Q: The target is the transcriptional regulator MraZ from Ureaplasma: MSFIGLYQHTIDAKNRICLPAKVKATLDQASKLYLTIGVEGNIEVYLPAAFEAYMNKIANLPNNNANARKFVRFVTSNSYSVDIDSSNRILVPQPLVEKAKLSKDIYIIGNINKYEIWNKAQYDEYILDASDSLDDLVKDFDGF

The starting nanobody, numbered sequentially like the target, is: EVQLVESGGGLVQAGGSLRLSCVASGISISNSFMAWYRQPPGNERDWVATIGEHIIMDADSVKGRFTVSRDNAKNTLYLQMNSLEPEDTATYYCWDGDRGIWGQGTLVTVSS

Folding the sequences together gives this model.
């Protein structure tokens, strides 16, 4: 199932996010999610099968490449399993809240095989920069 | 020298059990992101299970049958394998994800 869309939402003072009904519906009755930090400084959210695929991918990165080892360490040290509680909430680990600079206003964003959690203001700034150069971003790729 | 050394593999009948050990030397694995992978004959290496400071997870193919655990006092990672099936036949590798270190592997053969 492909995850799409942008959902404006909030994180509460106890670092809980109530999953939007439309997001929860795409999670195929999962009771656990796997959170890690993304290269953009956002939080990536995986279903179990997607996280398993990710684990196979990162372990196959070349051991003799220092950048690959740093990346793997960055991911593994920032990976968390979280439960979806009976009120459809997840508790975002405090270290991830800090690294992603989350505050009250957030976005939950579908990105095909995962969801992402962003600080709202940071995402708005990020996407504004991207829209200023959309032609440059895709000029080397066919079909855009 | 930093090493991960797996042991406990062998030949076992379908339905049987084995416990694999991975002893770490030269480092502490108490808070490390550790994993078991397996490589079936003629196939690519597949993830089996992970234990980290904030995460524990196993692959769907082994769920309910395999259990990863860690004994900090012995600096040892374990994989308890129950209800073994012929498709579990593989070389099993211990991996320290924080350091990118692999063990040399231990062979498990499950006969029908």
């Amino acid at each position: 199932m492909s995850f799409i869309g942008l959902y404006q939402h909030t994180i509460d003072a106890k670092n809980r996010i109530c999953l939007p009904a439309k997001v929860k519906a795409t999670l195929d009755q999962a009771s656990k999610l796997y959170l890690t930090i993304g290269v953009e400084g956002n939080i990536e959210v995986y279903l179990p099968a997607a996280f398993e695929a990710y684990m196979n991918k990162i372990a196959n990165l070349p051991n003799n490449n220092a950048n690959a080892r740093k990346f793997v360490r960055f991911v593994t040290s920032n990976s968390y399993s979280v439960d979806i509680d009976s009120s459809n909430r997840i508790l975002v680990p405090q270290p991830l809240v800090e690294k992603a600079k989350l505050s009250k206003d957030i976005y939950i964003i579908g990105n095909i095989n995962k969801y992402e959690i962003w600080n709202k203001a940071q995402y708005d700034e990020y996407i504004l920069d991207a829209s200023d150069s959309l032609d440059d971003l895709v000029k080397d790729f066919d079909g855009f | 020298e930093v090493q991960l050394v797996e042991s406990g593999g062998g030949l076992v009948q379908a339905g049987g059990s084995l416990r694999l050990s991975c002893v770490a030397s030269g480092i502490s694995i108490s808070n490390s992101f550790m994993a078991w992978y397996r490589q079936p004959p003629g196939n690519e290496r597949d993830w089996v299970a992970t234990i980290g400071e904030h995460i524990i997870m196993d692959a769907d193919s082994v769920k309910g049958r395999f259990t990863v655990s860690r004994d900090n006092a012995k600096n040892t990672l374990y994989l308890q394998m129950n209800s073994l099936e012929p498709e579990d036949t593989a070389t099993y590798y211990c991996w320290d994800g924080d350091r990118g270190i692999w063990g040399q592997g231990t062979l498990v053969t499950v006969s029908s």

A: All structures and effects on binding here are a model's predictions, plausible guesses rather than measurements.

Q: The first step substitutes two binder residues. Phe33 in CDR1 rests on the target's Met55 and Thr76, and Trp95 in CDR3 on its Ala59 and Val72. Is predicted binding impaired by p.Phe33Asp with p.Trp95Lys?

A: Yes, severely, and no reliable pose emerges. Both substitutions put a charge where an aromatic ring covered a largely nonpolar helical surface, which probably makes burial costly. The starting design remains the parent sequence.

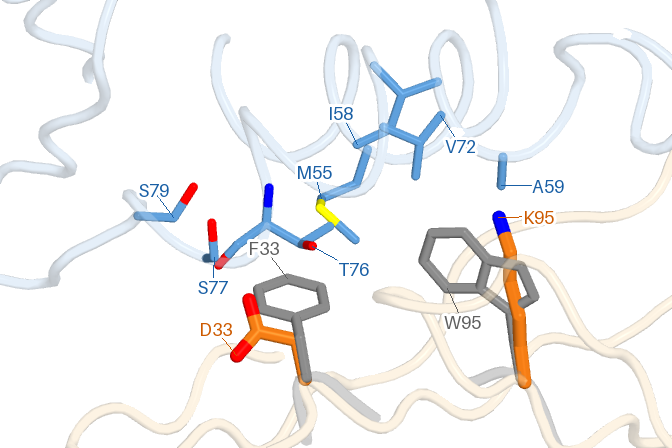
Here p.Phe33Asp and p.Trp95Lys are overlaid on the parent pose near target Met55, Ala59, Val72 and Thr76, with old side chains gray, new ones orange and target residues blue. Dashes in these pictures mark polar contacts in a single prediction; only those that persist from model to model count as bonds in the text.

Q: Binder Ile55 in CDR2 touches target Tyr34, Phe51 and Ser79. Asp98 in CDR3 hydrogen-bonds to target Thr76 and, through its backbone, to Arg73. Rate p.Ile55Lys with p.Asp98Gly as a modification to binding.

A: Very harmful, most likely. The model cannot place this variant confidently. Lysine may suit the aromatic patch poorly, while glycine has no side chain to offer Thr76. Neither is kept.

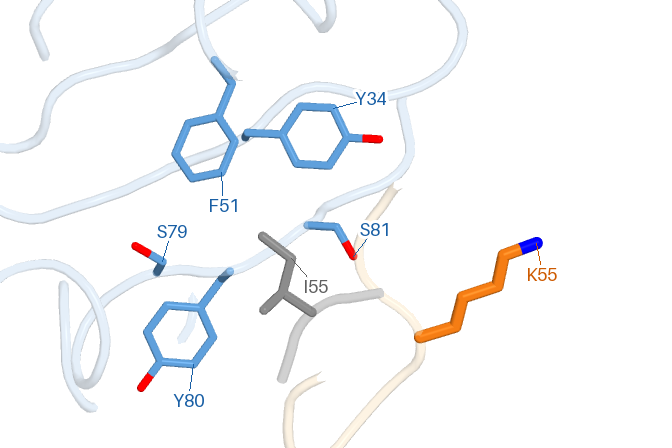
The p.Ile55Lys substitution is overlaid on the parent pose by target Tyr34, Phe51 and Ser79.

Q: Next, p.Phe33Met replaces the ring on target Met55 and Thr76, and p.Ile56Val shortens a CDR2 residue with no consistent target contact. How is the predicted thermodynamic favourability of binding affected?

A: It goes down sharply, leaving the pose uncertain. Methionine is nonpolar but may be a poor substitute for a flat, rigid ring. An indirect effect of Val56 on the loop is also possible.

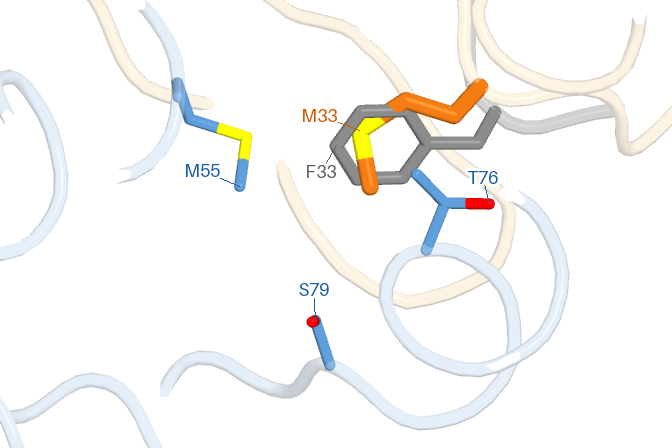
The p.Phe33Met substitution is shown with target Met55, Thr76 and Ser79.

Q: Binder His54 in CDR2 lies against target Tyr80 and forms a backbone-to-backbone hydrogen bond with Ser81. Does p.His54Val, together with p.Trp95Phe over target Ala59 and Val72, strengthen or weaken the modelled complex?

A: It weakens it greatly, and no dependable pose is found. Phenylalanine may cover too little of the helices, or branched valine may sit badly beside the target's strand. The pair cannot separate these explanations.

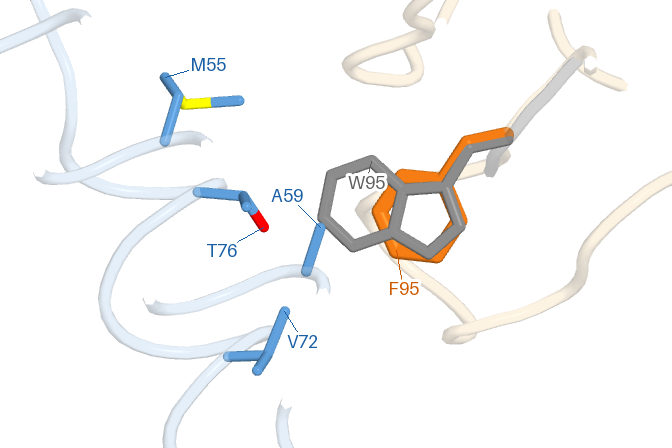
The p.Trp95Phe substitution is overlaid on the parent pose near target Met55, Ala59, Val72 and Thr76.

Q: Binder Gly97 in CDR3 only grazes target Val72, Arg73 and Thr76, while Asp98 bonds to the latter two. Is predicted binding impaired by p.Gly97Gln with p.Asp98Lys?

A: Yes, badly, with no trustworthy pose. Glutamine may be too large for the space, and lysine brings a positive charge toward target Arg73, which would be expected to repel it.

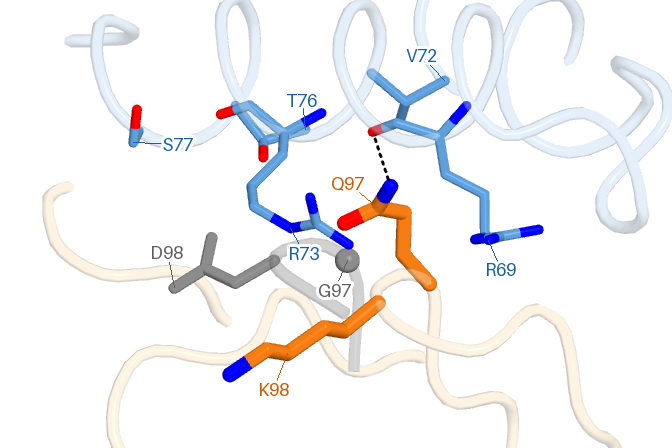
The p.Gly97Gln and p.Asp98Lys substitutions appear with target Arg69, Val72, Arg73 and Thr76.

Q: Binder Gly100 in CDR3 just brushes target Asn63. Rate p.Gly100Glu combined with p.Phe33His, which changes the ring on target Met55 and Thr76.

A: Very harmful, most likely, and the binder's placement becomes unclear. Histidine is smaller and more polar than phenylalanine, so it may cover the methionine poorly. The added charge at position 100 could share the blame.

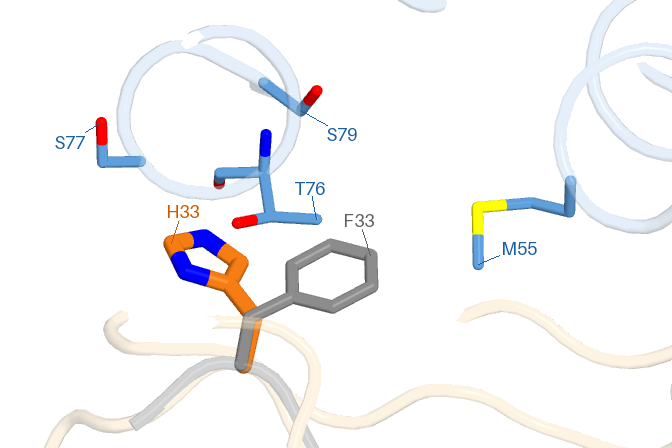
The p.Phe33His substitution is overlaid on the parent pose by target Met55, Thr76, Ser77 and Ser79.

Q: Now p.His54Gly removes the side chain on target Tyr80, and p.Ile55Met changes the one on target Tyr34, Phe51 and Ser79. What happens to the computed favourability of binding?

A: It falls steeply, and the model settles on no pose. Glycine could loosen the backbone that pairs with target Ser81, but this step says little about either substitution alone.

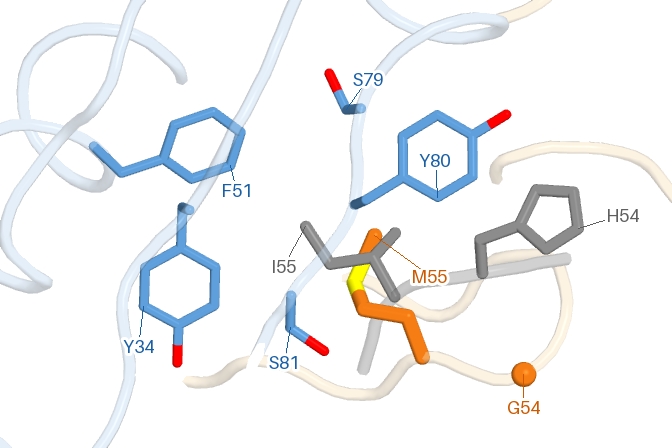
The p.His54Gly and p.Ile55Met substitutions are overlaid on the parent pose near target Tyr34, Phe51, Tyr80 and Ser81.

Q: Binder Ala59 in CDR2 makes only glancing contact with target Glu52. Does p.Ala59Arg, with p.His54Gln beside target Tyr80 and Ser81, strengthen or weaken the predicted complex?

A: It does neither, roughly, although the pose shifts. Arg59 forms a salt bridge with target Glu52, while Gln54 has no lasting contact. Binder Asp46 gains a hydrogen bond to target Asn56, and Trp47 reaches target Phe51. Binder Ile55 trades target Tyr34 and Phe51 for Ser77, and Phe33 leaves target Met55. Gains and losses seem to cancel, and the parent sequence stays.

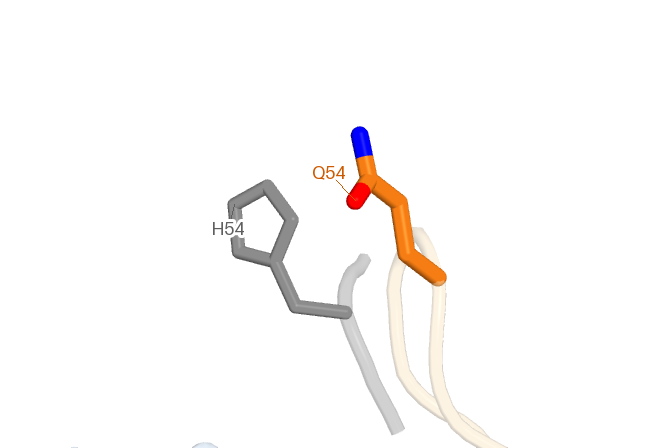
The p.His54Gln substitution is shown with the old binder overlaid on the new pose and no target residue near enough to draw.

Q: Binder Thr50 in CDR2 sits at the very edge of contact with target Met55. Is predicted binding impaired by p.Thr50Glu, paired with p.His54Met against target Tyr80?

A: Yes, heavily, and no convincing pose remains. A carboxylate next to the target's methionine may be hard to bury, and the lost histidine ring may matter too.

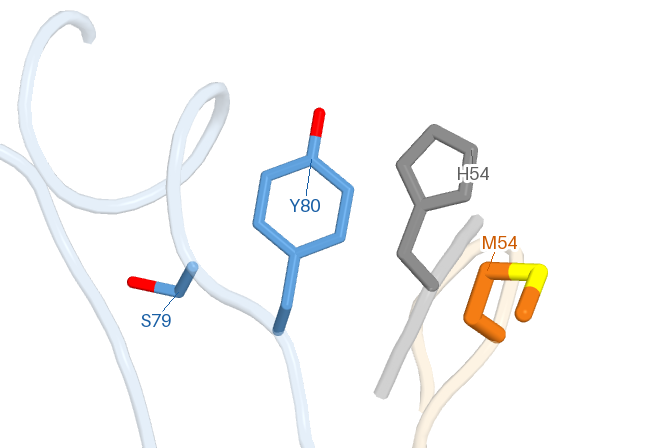
The p.His54Met substitution is overlaid on the parent pose beside target Ser79 and Tyr80.

Q: Rate p.Thr50Val, at that same light contact with target Met55, together with p.Ile55Asp, where isoleucine meets target Tyr34, Phe51 and Ser79.

A: Harmful, most likely, though less so than the earlier losses. The pose is again unreliable. Valine is close to threonine in shape, so the likelier cause is aspartate's charge against the aromatic rings.

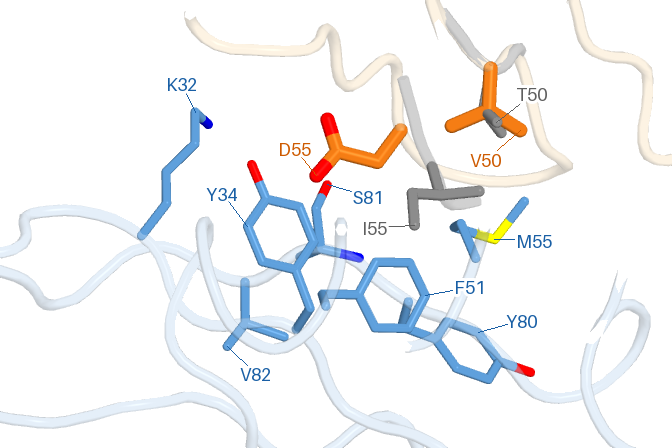
The p.Thr50Val and p.Ile55Asp substitutions are overlaid on the parent pose near target Tyr34, Phe51 and Met55.

Q: The next step pairs p.Phe33Leu, over target Met55 and Thr76, with p.Ala59Val, at the fringe of target Glu52. How is the predicted favourability of binding affected?

A: It drops a long way, without a credible pose. Nonpolar character alone may not be enough at position 33, although Val59 could also be responsible. The starting design is still the parent sequence.

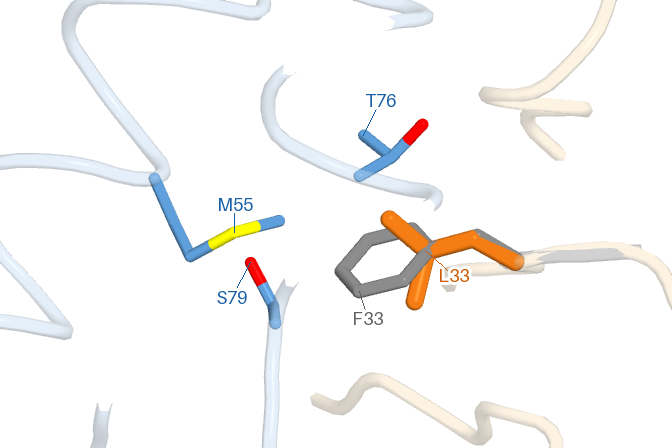
The p.Phe33Leu substitution is overlaid on the parent pose by target Met55, Thr76 and Ser79.

Q: In CDR3, binder Arg99 skims target Arg69, and Gly100 skims Asn63. Does p.Arg99Trp with p.Gly100Ile strengthen or weaken the modelled complex?

A: It strengthens it, and this variant becomes the parent sequence. Ile100 nestles against target Leu61, Asn63, Ala68, Arg69 and Val72, and its backbone hydrogen-bonds to Asn63. Trp99 only brushes target Asn63, Arg69 and Arg73. Binder Tyr37 moves its hydrogen bond from the target's Met55 backbone to Asn56, while Trp47 and Asp60 lose their backbone bonds to target Asn56 and Glu52, respectively.

Filling the niche between the target's loop and helix plausibly drives the gain. Removing a positive charge near the target's arginines may also help.

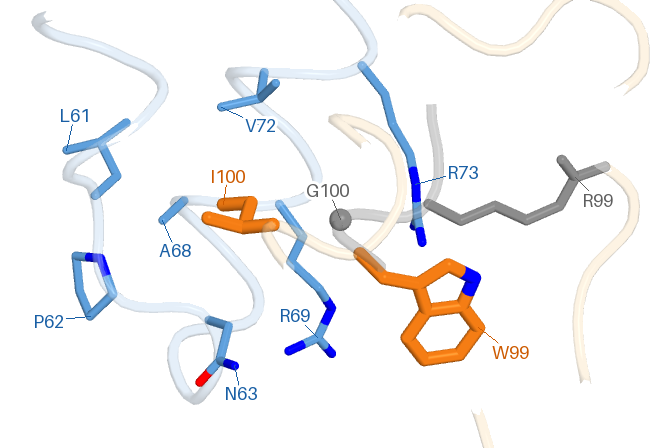
The p.Arg99Trp and p.Gly100Ile substitutions appear with target Leu61, Asn63, Ala68, Arg69, Val72 and Arg73.

Q: In this parent, binder Gly97 grazes target Val72, and Ile101 in CDR3 grazes Asn63. Is predicted binding impaired by p.Gly97Tyr with p.Ile101Leu?

A: Yes, severely, and the pose is no longer dependable. Tyrosine, like glutamine earlier, may need more room than position 97 offers, though Leu101 cannot be cleared. Both are dropped.

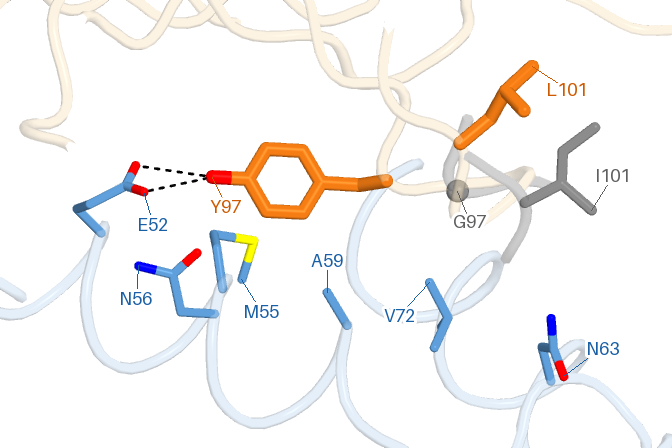
The p.Gly97Tyr and p.Ile101Leu substitutions are shown with target residues including Met55, Ala59, Asn63 and Val72.

Q: Rate p.Gly97Ala, again beside target Val72, with p.Ile100Leu, in the niche formed by target Leu61, Asn63, Ala68, Arg69 and Val72.

A: Beneficial, most likely, and both are carried forward. Ala97 now rests on target Thr76. Leu100 touches the same residues as isoleucine but loses the backbone bond to Asn63. A methyl group may fill a gap too small for glutamine or tyrosine, or leucine may fit the niche better.

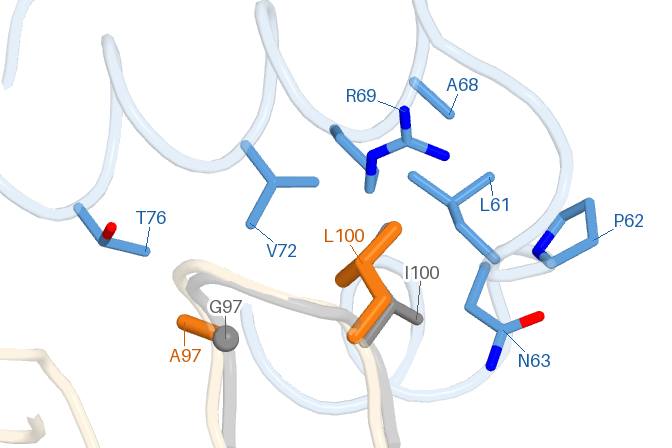
The p.Gly97Ala and p.Ile100Leu substitutions appear with target Leu61, Asn63, Ala68, Arg69, Val72 and Thr76.

Q: Binder Phe33 still covers target Met55 and Thr76, and Ile101 still lightly touches Asn63. How do p.Phe33Gly and p.Ile101Met affect the computed favourability of binding?

A: It goes down sharply, and the binder shifts. Gly33 makes no consistent contact, while Met101 stays marginal at Asn63. Binder Tyr37 moves from target Asn56 to Met55, Trp47 gains target Phe51, and His54 loses both Tyr80 and Ser81. Losing the ring probably leaves a gap that the binder moves to close. The parent sequence stays.

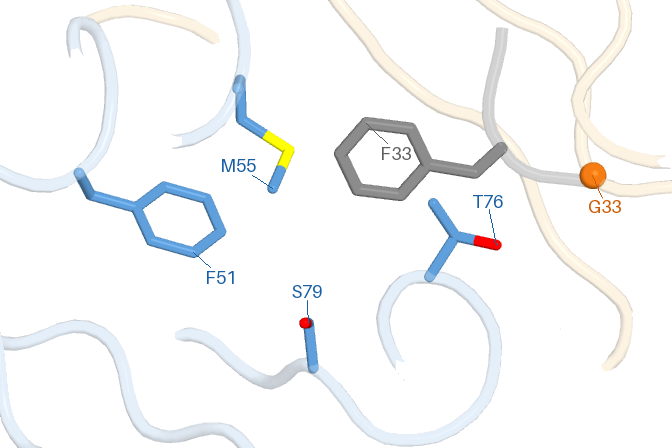
The p.Phe33Gly substitution is shown with target Phe51, Met55, Thr76 and Ser79.

Q: Does p.His54Tyr alone, where histidine lies on target Tyr80 and pairs with the Ser81 backbone, strengthen or weaken the predicted complex?

A: It weakens it and is not kept. Tyrosine preserves both interactions, so the contacts do not explain the loss.

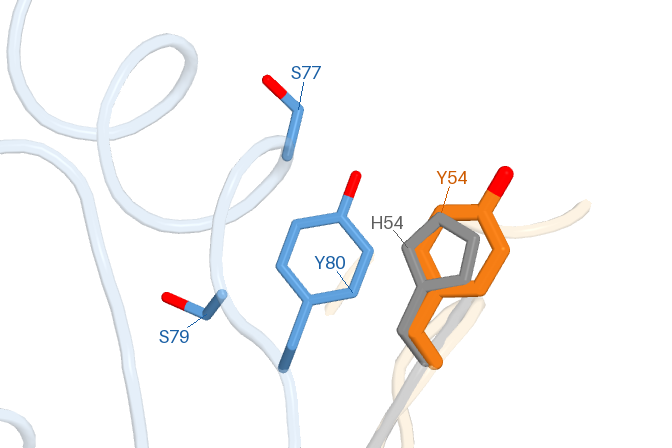
The p.His54Tyr substitution is shown beside target Ser77, Ser79 and Tyr80.

Q: Binder Ile55 now touches target Tyr34 and Phe51. Is predicted binding impaired by p.Ile55Met alone?

A: Not at all; it's enhanced, and the substitution is kept. The new methionine meets the same rings, while binder Met57 loses its contact with target Phe51. A flexible, sulfur-containing chain may fit the rings better, though the contacts alone do not show why. The earlier loss with this substitution may therefore reflect p.His54Gly, but the parent sequence also differed.

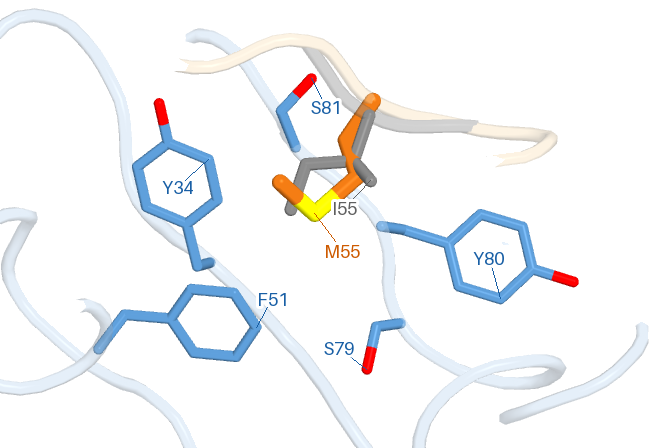
The p.Ile55Met substitution appears with target Tyr34, Phe51, Ser79, Tyr80 and Ser81.

Q: Which design is best overall?

A: That last variant, which carries p.Ile55Met, p.Gly97Ala, p.Arg99Trp and p.Gly100Leu. It is predicted to bind far better than the starting design, with a confidently modelled interface.

Its sequence is: EVQLVESGGGLVQAGGSLRLSCVASGISISNSFMAWYRQPPGNERDWVATIGEHMIMDADSVKGRFTVSRDNAKNTLYLQMNSLEPEDTATYYCWDADWLIWGQGTLVTVSS

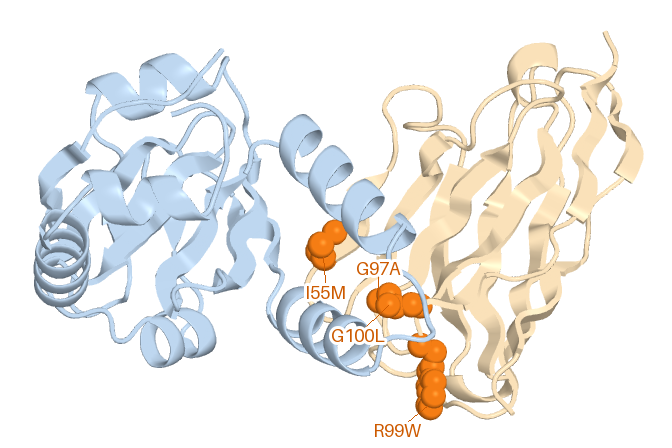
The whole final complex is shown with the target pale blue, the binder pale orange and side chains that differ from the start as orange spheres.

Q: What does this target want from a binder?

A: The predictions favor aromatic cover for its helices: binder Phe33 on target Met55 and Thr76, Trp95 on target Ile58 and Ala59, and framework Tyr37, Trp47 and Trp102 along the stretch from target Glu52 to Ala59. Every variant replacing Phe33 or Trp95 fares far worse, though each carries a second substitution.

In CDR2, they favor methionine at position 55 against target Tyr34 and Phe51, with Met57 on target Tyr34 and Pro48, and histidine at 54 beside target Tyr80 and Ser81. In CDR3, they favor a small alanine at 97, Asp98 retained by target Arg73, and a branched nonpolar residue at 100 in the niche by target Leu61 and Val72. Trp99 accompanies a gain, but its own contribution is unknown.

They argue against charges on the nonpolar patches, bulk at position 97 and tyrosine at 54.